Side-chain swaps in an antibody Fv against a YgiT-type zinc finger protein

The target is the YgiT-type zinc finger protein from Candidatus Lokiarchaeota archaeon: MRELFVSCPTCGIKKPIMIPKEVFTKKECGSIKIHVPSGIVCSDHQFVVFIDQSGLVRGYEKIDLIMATPPQKENKKY

The starting Fv, with heavy (HC) and light (LC) chains each numbered sequentially: VH: QVQLQQSGAELVRPGTSVKMSCKAAGYTFTSYSIGWIKQRPGHGLEWIGDILPGDGLINYNEKFKVKATLTADTSSVTAYMQLSSLTSEDSAIYYCTREYALAFAYWGQGTLVTVSA VL: DIVMTQSPSSLAMSVGQKVTLSCKSSQSLLDSFSGQNYLAWYQQKPGQSPKMLVYFASNRASGVPDRFIGSGSGTDFTLTISSVQAEDLADYFCQQNSLTSYTFGAGTKLELK

Predicted complex (target, then binder):
């Protein structure tokens, strides 16, 4: 297990996460994509963290919704 | 809304190179990977690789590591793929995708490449 | 490499029937850290690009009708279409994500009788 410091890209809460060392392949290039579910860093948000083979965080992808309701459309439109 | 507009069909000779484009719109270009997928009749779908624009992190499928080169230009909001040393095995439809949740959420319309002597 | 095996290779159905498509992986897709299965389903209609139906094995993508139901865990996954419509004529592909690569199944062709 290796410790990685991450920040929720939505709310900014920072916490360490523990990831298996096996994800680091020692390749010269490439990214590792780690899915962080809700409740790990903050209660409400999930995201993907992009890290390089040295373990440096290079970016984040927001996962915007957990089962968001589709936008309401006015049904009485003529 | 997310849109991916790919460049037009290519008719090229064996041994040459081709570079295709994928212009993105409707989202923050540097926040999501752009993936590339090959489709040939009878061969299904094959992942070529992906790129995180801006940062330049690139993953290649080992099968395509020599064949394909992925780049992105944040100023034009466009991802590119170049295929080198073309053979008939490279004749296919090539899709760009915007990745989401470790999957391919949005797809361009495809670029047909035909390699013919 | 993780091999994705889909069955059946083709299937002919009448409108209104229930369809169950199978996808099996050569290794477990359940990630112990997240508790998620990184398995997606795609629909490709003739002459069109693929469209994502399901991600994380069971999460329907935005705008996908409720009749599409992804389920399963580990190595065995299904896509169920509860009442097939004429517009569901397509090829259906499953896809796994490993940390290093993505692979697809060979697909299931759904036809109308």
């Amino acid at each position: 297990m290796r410790e990685l410091f991450v920040s929720c890209p939505t709310c900014g809460i920072k916490k360490p996460i523990m990831i298996p060392k096996e994800v680091f392949t020692k390749k010269e290039c490439g990214s590792i994509k780690i899915h962080v579910p809700s409740g790990i860093v903050c209660s409400d948000h999930q995201f993907v963290v992009f890290i390089d083979q040295s373990g440096l965080v290079r970016g984040y992808e927001k996962i915007d919704l957990i089962m968001a309701t589709p936008p309401q459309k006015e049904n009485k439109k003529y | 809304q997310v849109q991916l507009q790919q460049s037009g069909a290519e008719l090229v000779r064996p041994g040459t190179s081709v570079k295709m484009s994928c212009k993105a719109a409707g989202y923050t270009f540097t926040s999501y990977s752009i993936g590339w997928i090959k489709q040939r009749p009878g061969h299904g779908l094959e992942w070529i690789g992906d790129i995180l624009p801006g940062d330049g992190l690139i993953n290649y499928n080992e099968k395509f590591k020599v064949k394909a080169t992925l780049t992105a230009d944040t100023s034009s909001v466009t991802a590119y793929m170049q295929l080198s040393s073309l053979t008939s095995e490279d004749s296919a439809i090539y899709y760009c995708t915007r990745e989401y949740a470790l999957a391919f959420a949005y797809w361009g319309q495809g670029t047909l490449v035909t390699v013919s002597a | 490499d993780i091999v994705m095996t889909q069955s059946p290779s083709s299937l002919a159905m009448s409108v209104g029937q229930k369809v169950t498509l199978s996808c099996k992986s050569s290794q477990s897709l359940l990630d112990s850290f997240s508790g998620q299965n990184y398995l997606a389903w795609y629909q490709q209609k003739p002459g069109q690009s693929p469209k994502m139906l399901v991600y994380f094995a069971s999460n329907r993508a935005s705008g996908v009708p409720d009749r599409f139901i992804g389920s399963g865990s580990g190595t065995d996954f299904t896509l169920t279409i509860s009442s097939v419509q004429a517009e569901d004529l397509a090829d259906y592909f499953c896809q796994q994500n490993s940390l290093t690569s993505y692979t697809f199944g060979a697909g299931t062709k759904l036809e109308l009788k």

All structures and binding effects here are computed predictions, not measurements.

1. HC S31M + Y32H + L57Y ranks worse than the starting design, which remains the current lead. HC M31 loses serine's faint contact with target F50, Y60 and E61, while HC H32 still rests against E61. In CDR-H2, HC Y57 keeps target R58 but trades target S31 for G30 and D52. Any of the three swaps could be responsible.

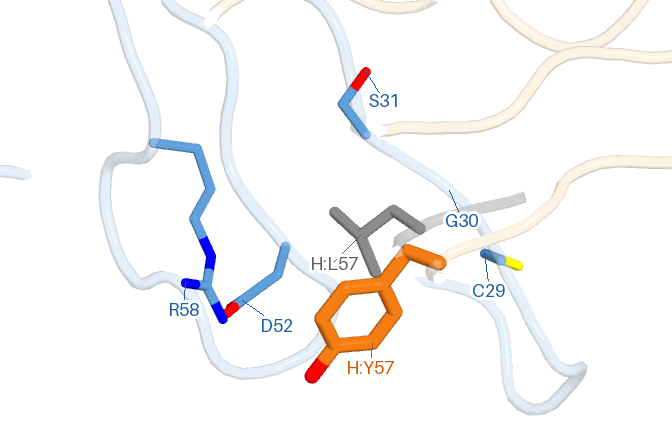
HC L57Y near target G30, S31, D52 and R58, with the old binder laid onto the new pose (old side chain gray, new orange, target blue). Here and below, any dashes link polar atoms that lie close in one sampled model; the text follows the consensus of the predictions, so the two can differ.

2. HC N59Y + Y100F with LC S34L ranks far worse. In the lead, HC N59 hydrogen-bonds to target S31, HC Y100 to the backbone of target D64, and LC S34 sits against target P37. Losing those polar groups may matter, but the variant cannot be placed reliably, so its contacts offer no explanation.

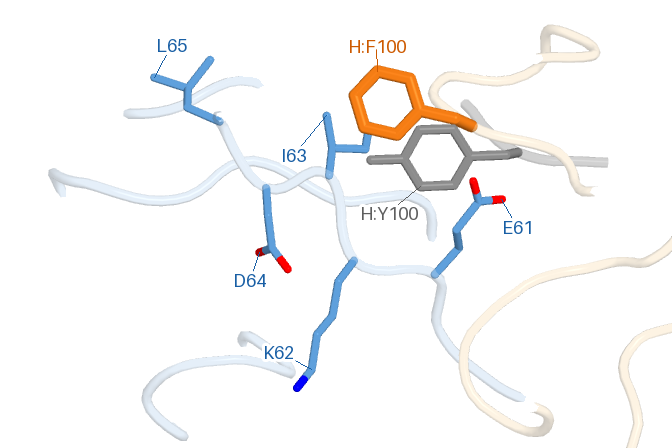
HC Y100F beside target I63, D64 and L65.

3. HC Y32L + L102A is predicted to impair binding severely. HC Y32 normally leans on target E61, and HC L102 in CDR-H3 fits against target K33 and V48. Alanine could leave a hollow there, though the swaps are not separated and the new pose is too uncertain to read.

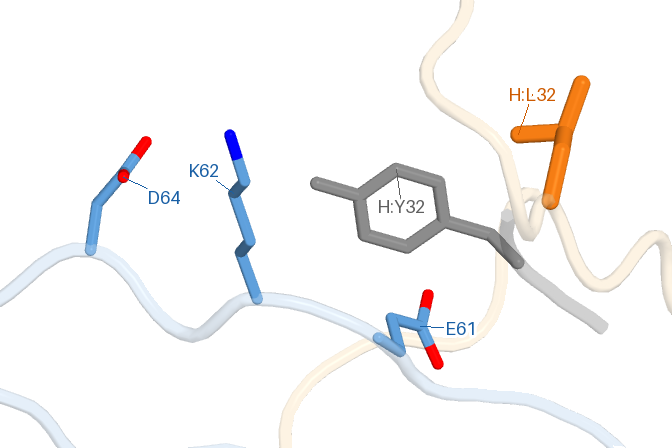
HC Y32L beside target E61, K62 and D64.

4. HC D50Q with LC Y38T ranks worse. The salt bridge from HC D50 to target K33 becomes a hydrogen bond from a neutral amide. LC T38 loses both the hydrogen bond and the ring contact that tyrosine makes with target H35, and the Fv shifts. Either loss could account for the drop.

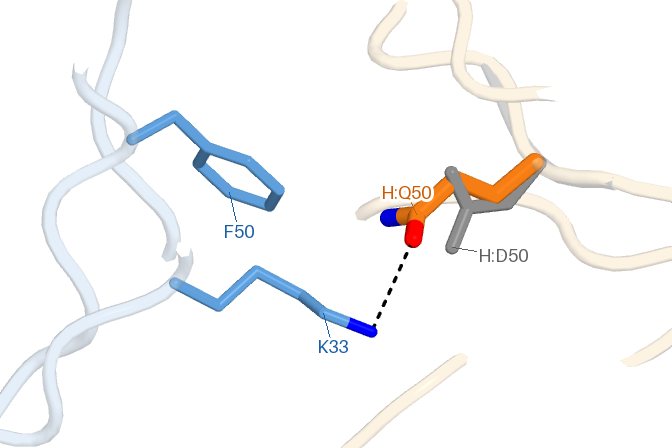
HC D50Q near target K33 and F50, with the old binder laid onto the new pose.

5. LC F33W + S34G is predicted to impair binding. In CDR-L1, F33 lies on a hydrophobic patch of target I17, I34 and V36. Tryptophan keeps I17 but moves toward P37 and I40, while LC G34 only grazes target P37. The larger ring may fit less well, or glycine may loosen the loop.

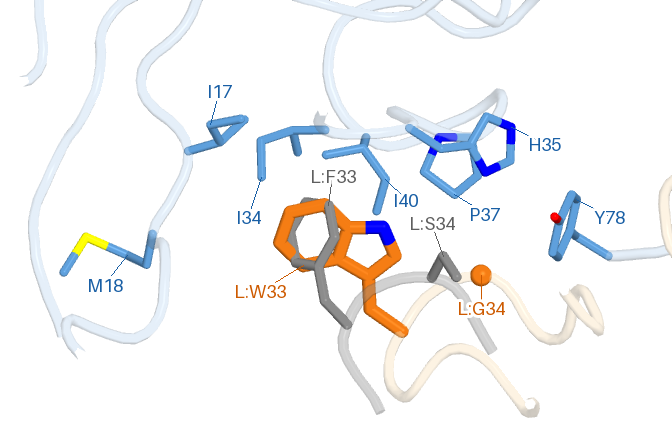
LC F33W + S34G near target I17, I34, P37 and I40.

6. HC N59D with LC Q36I ranks better and becomes the current lead. HC D59 keeps a hydrogen bond to target S31 and adds salt bridges to target K27 and K33, although HC E99 and LC Y102 lose their bonds to K33. LC position 36 only brushes target H35 before and after. An acid between lysines is a tempting explanation, but this pair of swaps cannot establish it.

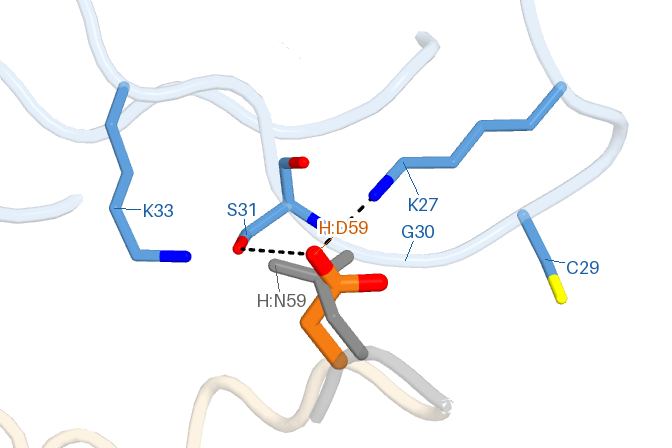
HC N59D among target K27, S31 and K33.

7. HC Y100S is predicted to improve binding and is carried forward. The tyrosine lies against target I63 and I66, whereas serine hydrogen-bonds to both backbone and side chain of target D64 and touches L65. HC S31 and Y32 also engage target K62, S31 through a backbone hydrogen bond, while HC D55 loses its salt bridge to target R58. A small polar residue probably lets this stretch of target settle closer to the heavy chain.

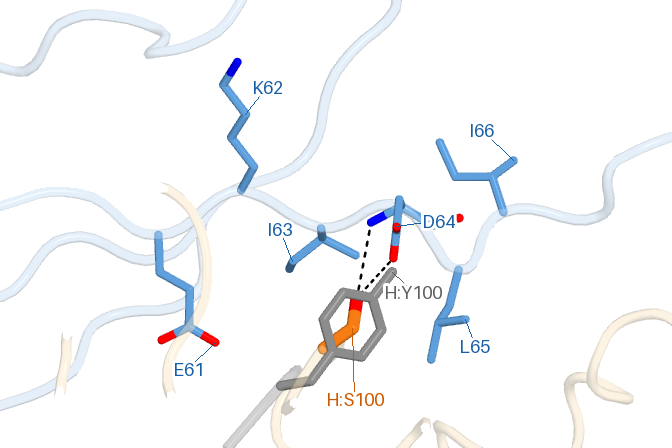
HC Y100S beside target I63, D64, L65 and I66.

8. With HC S31T + S100G and LC S34D, the design ranks far worse. Glycine gives up serine's hold on target D64 and L65, HC T31 loses the backbone bond to target K62, and LC D34 comes off target P37. The pose shifts, undoing much of the arrangement gained in variant 7.

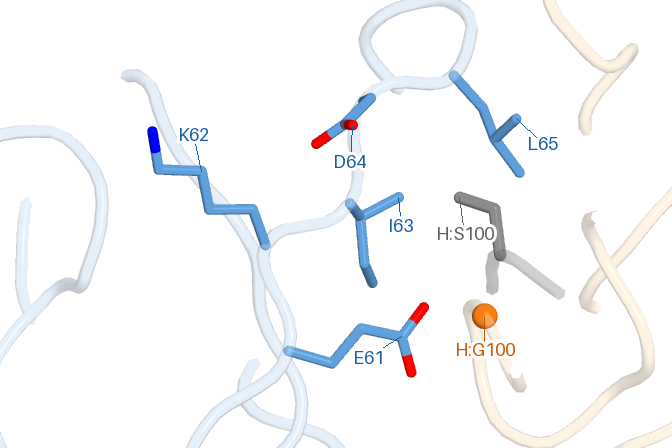
HC S100G beside target E61, D64 and L65.

9. HC D59N with LC N97S ranks about level with the current lead, which stays. HC N59 exchanges the salt bridge to target K27 for hydrogen bonds to target S31, apparently an even trade. LC position 97 has no lasting contact with the target in either form.

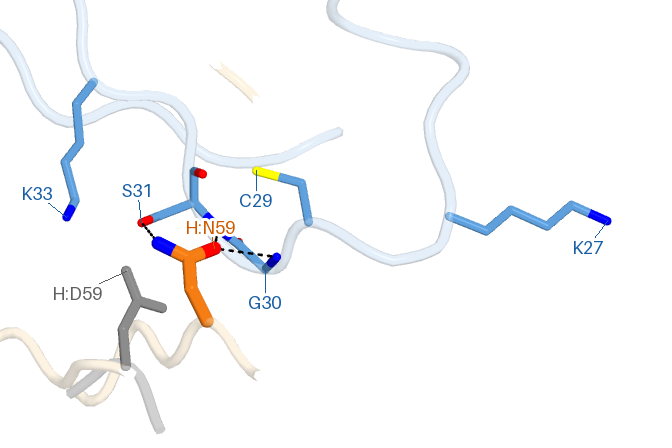
HC D59N near target K27, S31 and K33.

10. LC F33Y + L99I leaves predicted binding essentially unchanged and is not kept. The ring moves from target I19 and I34 to M1, P20 and Y78. LC I99 settles against target V23, where leucine only skims target K26 and K33. Gains and losses may cancel.

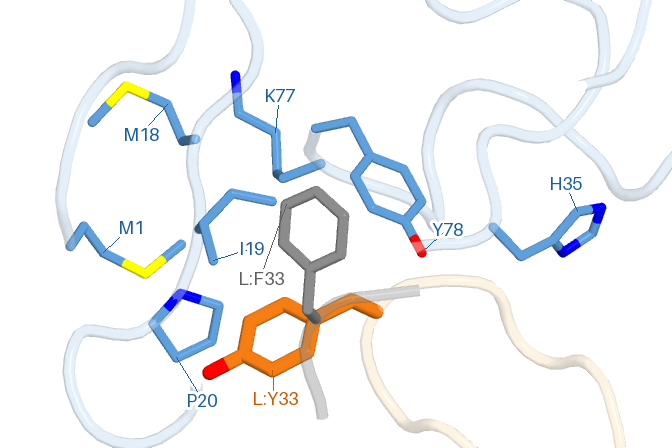
LC F33Y near target M1, I19, P20 and Y78.

11. HC L102I with LC Y102A ranks far worse. HC L102 nestles against target H35 and V48, but isoleucine, which branches nearer the backbone, hardly reaches H35. Alanine removes the hydrogen bond from LC Y102 to target K33. Leucine's shape may count as much as its hydrophobicity, though the missing tyrosine could also explain the result.

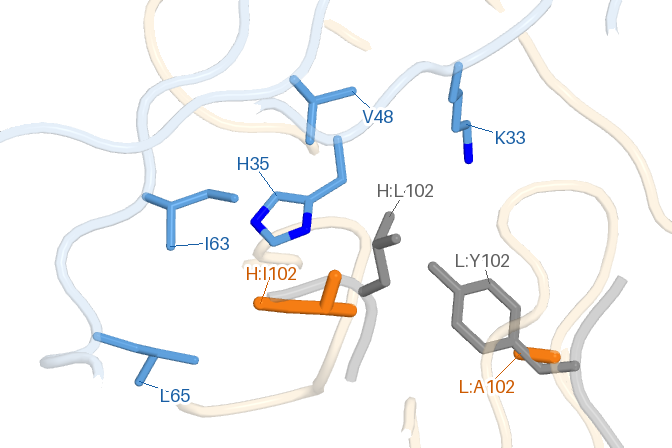
HC L102I and LC Y102A near target K33, H35 and V48.

12. HC R98G + L102K with LC L99N is predicted to impair binding greatly. Glycine deletes the salt bridge from HC R98 to target D64, and HC S100 loses its bond to that side chain too. HC K102 keeps target H35 but leaves V48, a nonpolar neighbor unlikely to welcome a charge. New hydrogen bonds from LC N99 to target K27 and K33 do not make up the difference.

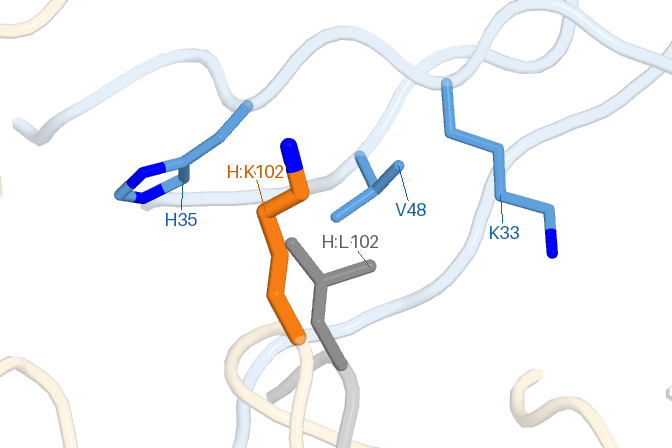
HC L102K near target K33, H35 and V48.

13. HC D59N alone ranks about the same, so the lead keeps aspartate. Asparagine again gives up the salt bridge to target K27 and bonds to the backbone of target S31. The charge is evidently dispensable in this background, which cautions against crediting it for variant 6.

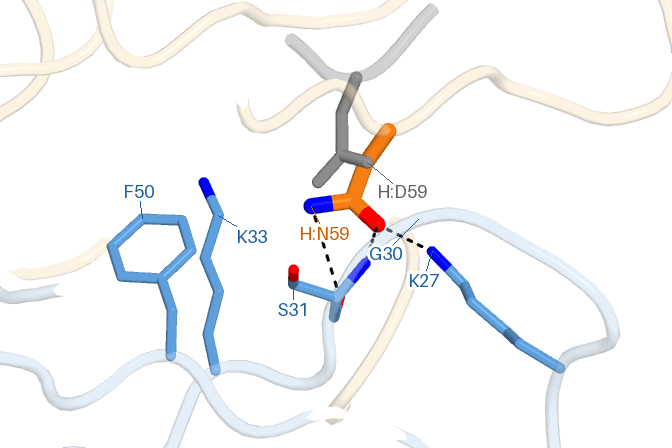
HC D59N near target K27, G30 and S31.

14. HC Y106P with LC S34D + S62V ranks far worse. Proline loses a light touch on target L65, LC D34 trades a firm contact with target P37 for scattered glancing ones, and LC V62 picks up target I66. The Fv shifts, and CDR-H3 loses contacts with target H35, D64 and L65. Proline may distort the base of that loop, but LC S34D, shared with variant 8, is also suspect.

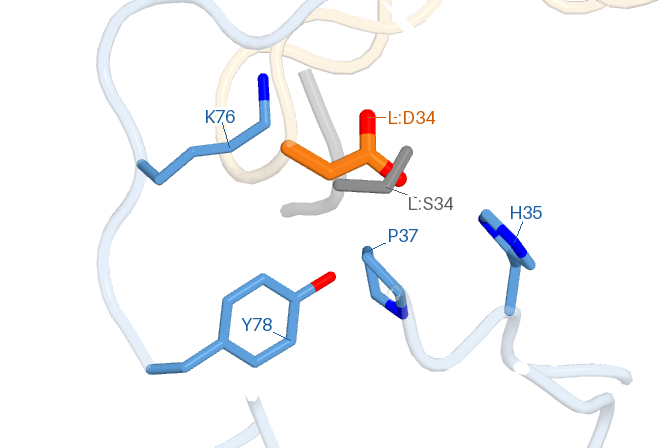
LC S34D near target H35, P37, K76 and Y78.

15. HC D55Y + D59N with LC S98D ranks better and takes over as the current lead. HC D55 has only marginal contacts by now, whereas tyrosine lies against target G59 and Y60. HC N59 hydrogen-bonds to target K27 and the S31 backbone, and LC D98 bonds to target K26 through its own backbone. Since HC D59N alone is neutral, the gain probably involves the added aromatic surface, the CDR-L3 change, or both.

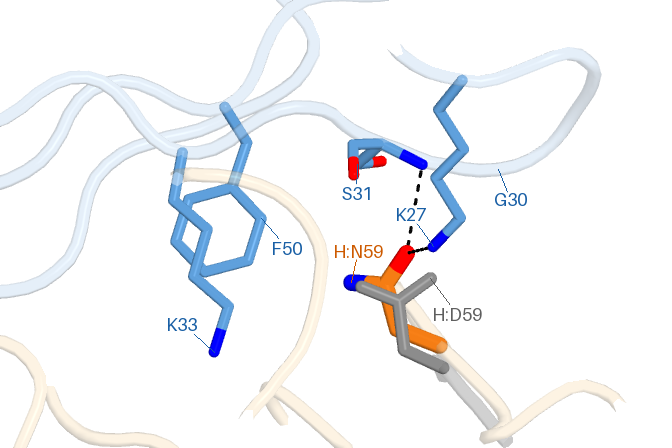
HC D59N near target K27, S31 and F50.

16. LC S32R makes no real difference to the ranking and is left out. Serine just grazes target P20, while arginine rests on it and forms a salt bridge with target E22. The contacts do not explain the lack of gain, though desolvating and ordering a long charged side chain may offset them.

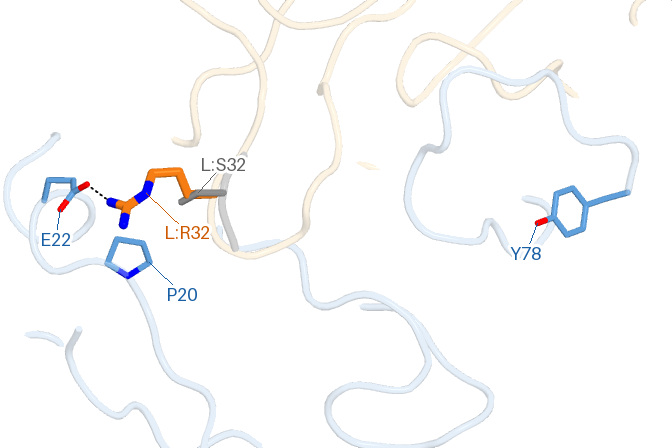
LC S32R near target P20 and E22.

17. HC E99D is predicted to impair binding. Glutamate forms a salt bridge with target K33 while sitting close to the like-charged target E61. Aspartate, a methylene shorter, loses the bridge but stays near E61, so it seems to keep the repulsion without the reward.

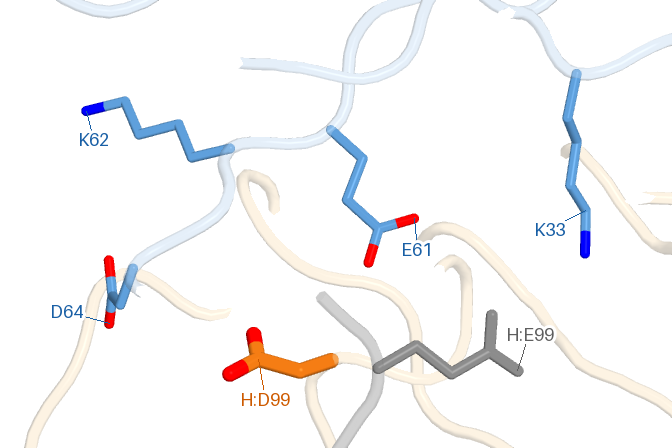
HC E99D near target K33 and E61.

The best design overall is variant 15, which ranks far better than the start and has a confidently predicted interface. It carries HC D55Y + Y100S and LC Q36I + S98D, with HC position 59 back at asparagine.

Its sequence: VH: QVQLQQSGAELVRPGTSVKMSCKAAGYTFTSYSIGWIKQRPGHGLEWIGDILPGYGLINYNEKFKVKATLTADTSSVTAYMQLSSLTSEDSAIYYCTRESALAFAYWGQGTLVTVSA VL: DIVMTQSPSSLAMSVGQKVTLSCKSSQSLLDSFSGINYLAWYQQKPGQSPKMLVYFASNRASGVPDRFIGSGSGTDFTLTISSVQAEDLADYFCQQNDLTSYTFGAGTKLELK

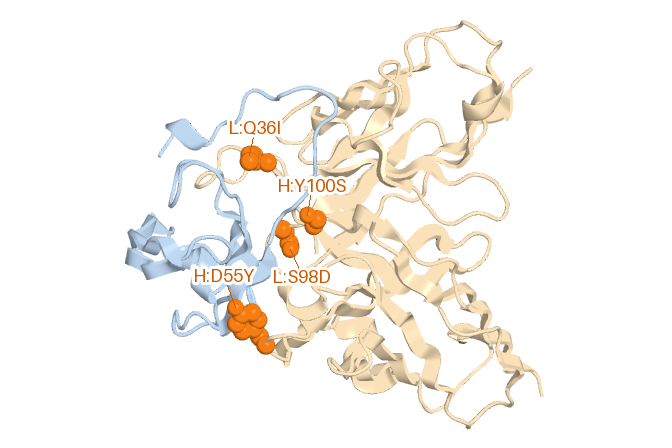
The whole final complex, with the target pale blue, the binder pale orange and side chains that differ from the start as orange spheres.

For this target, the predictions favor surrounding target K33 with acids and a hydroxyl: HC D50, LC Y102 and HC E99, where glutamate's reach appears to matter. Along target K62 to L65, they favor a small hydrogen-bonding serine at HC 100, supported by HC S31, Y32 and the R98 salt bridge. The preferences at HC 99 and 100 rest on single swaps and are the clearest.

Combined swaps suggest keeping leucine at HC 102 against target V48, tyrosine at LC 38 against target H35, and serine at LC 34 beside target P37. LC 33 suits phenylalanine on the hydrophobic patch and appears to tolerate tyrosine, while HC 59 takes asparagine or aspartate. HC Y55, LC I36 and LC D98 belong to improved variants, without individual proof of benefit. The predictions disfavor shortening HC E99, and also the combinations that strip away partners of target K33, H35 or D64, replace HC L102, or put an acid at LC 34.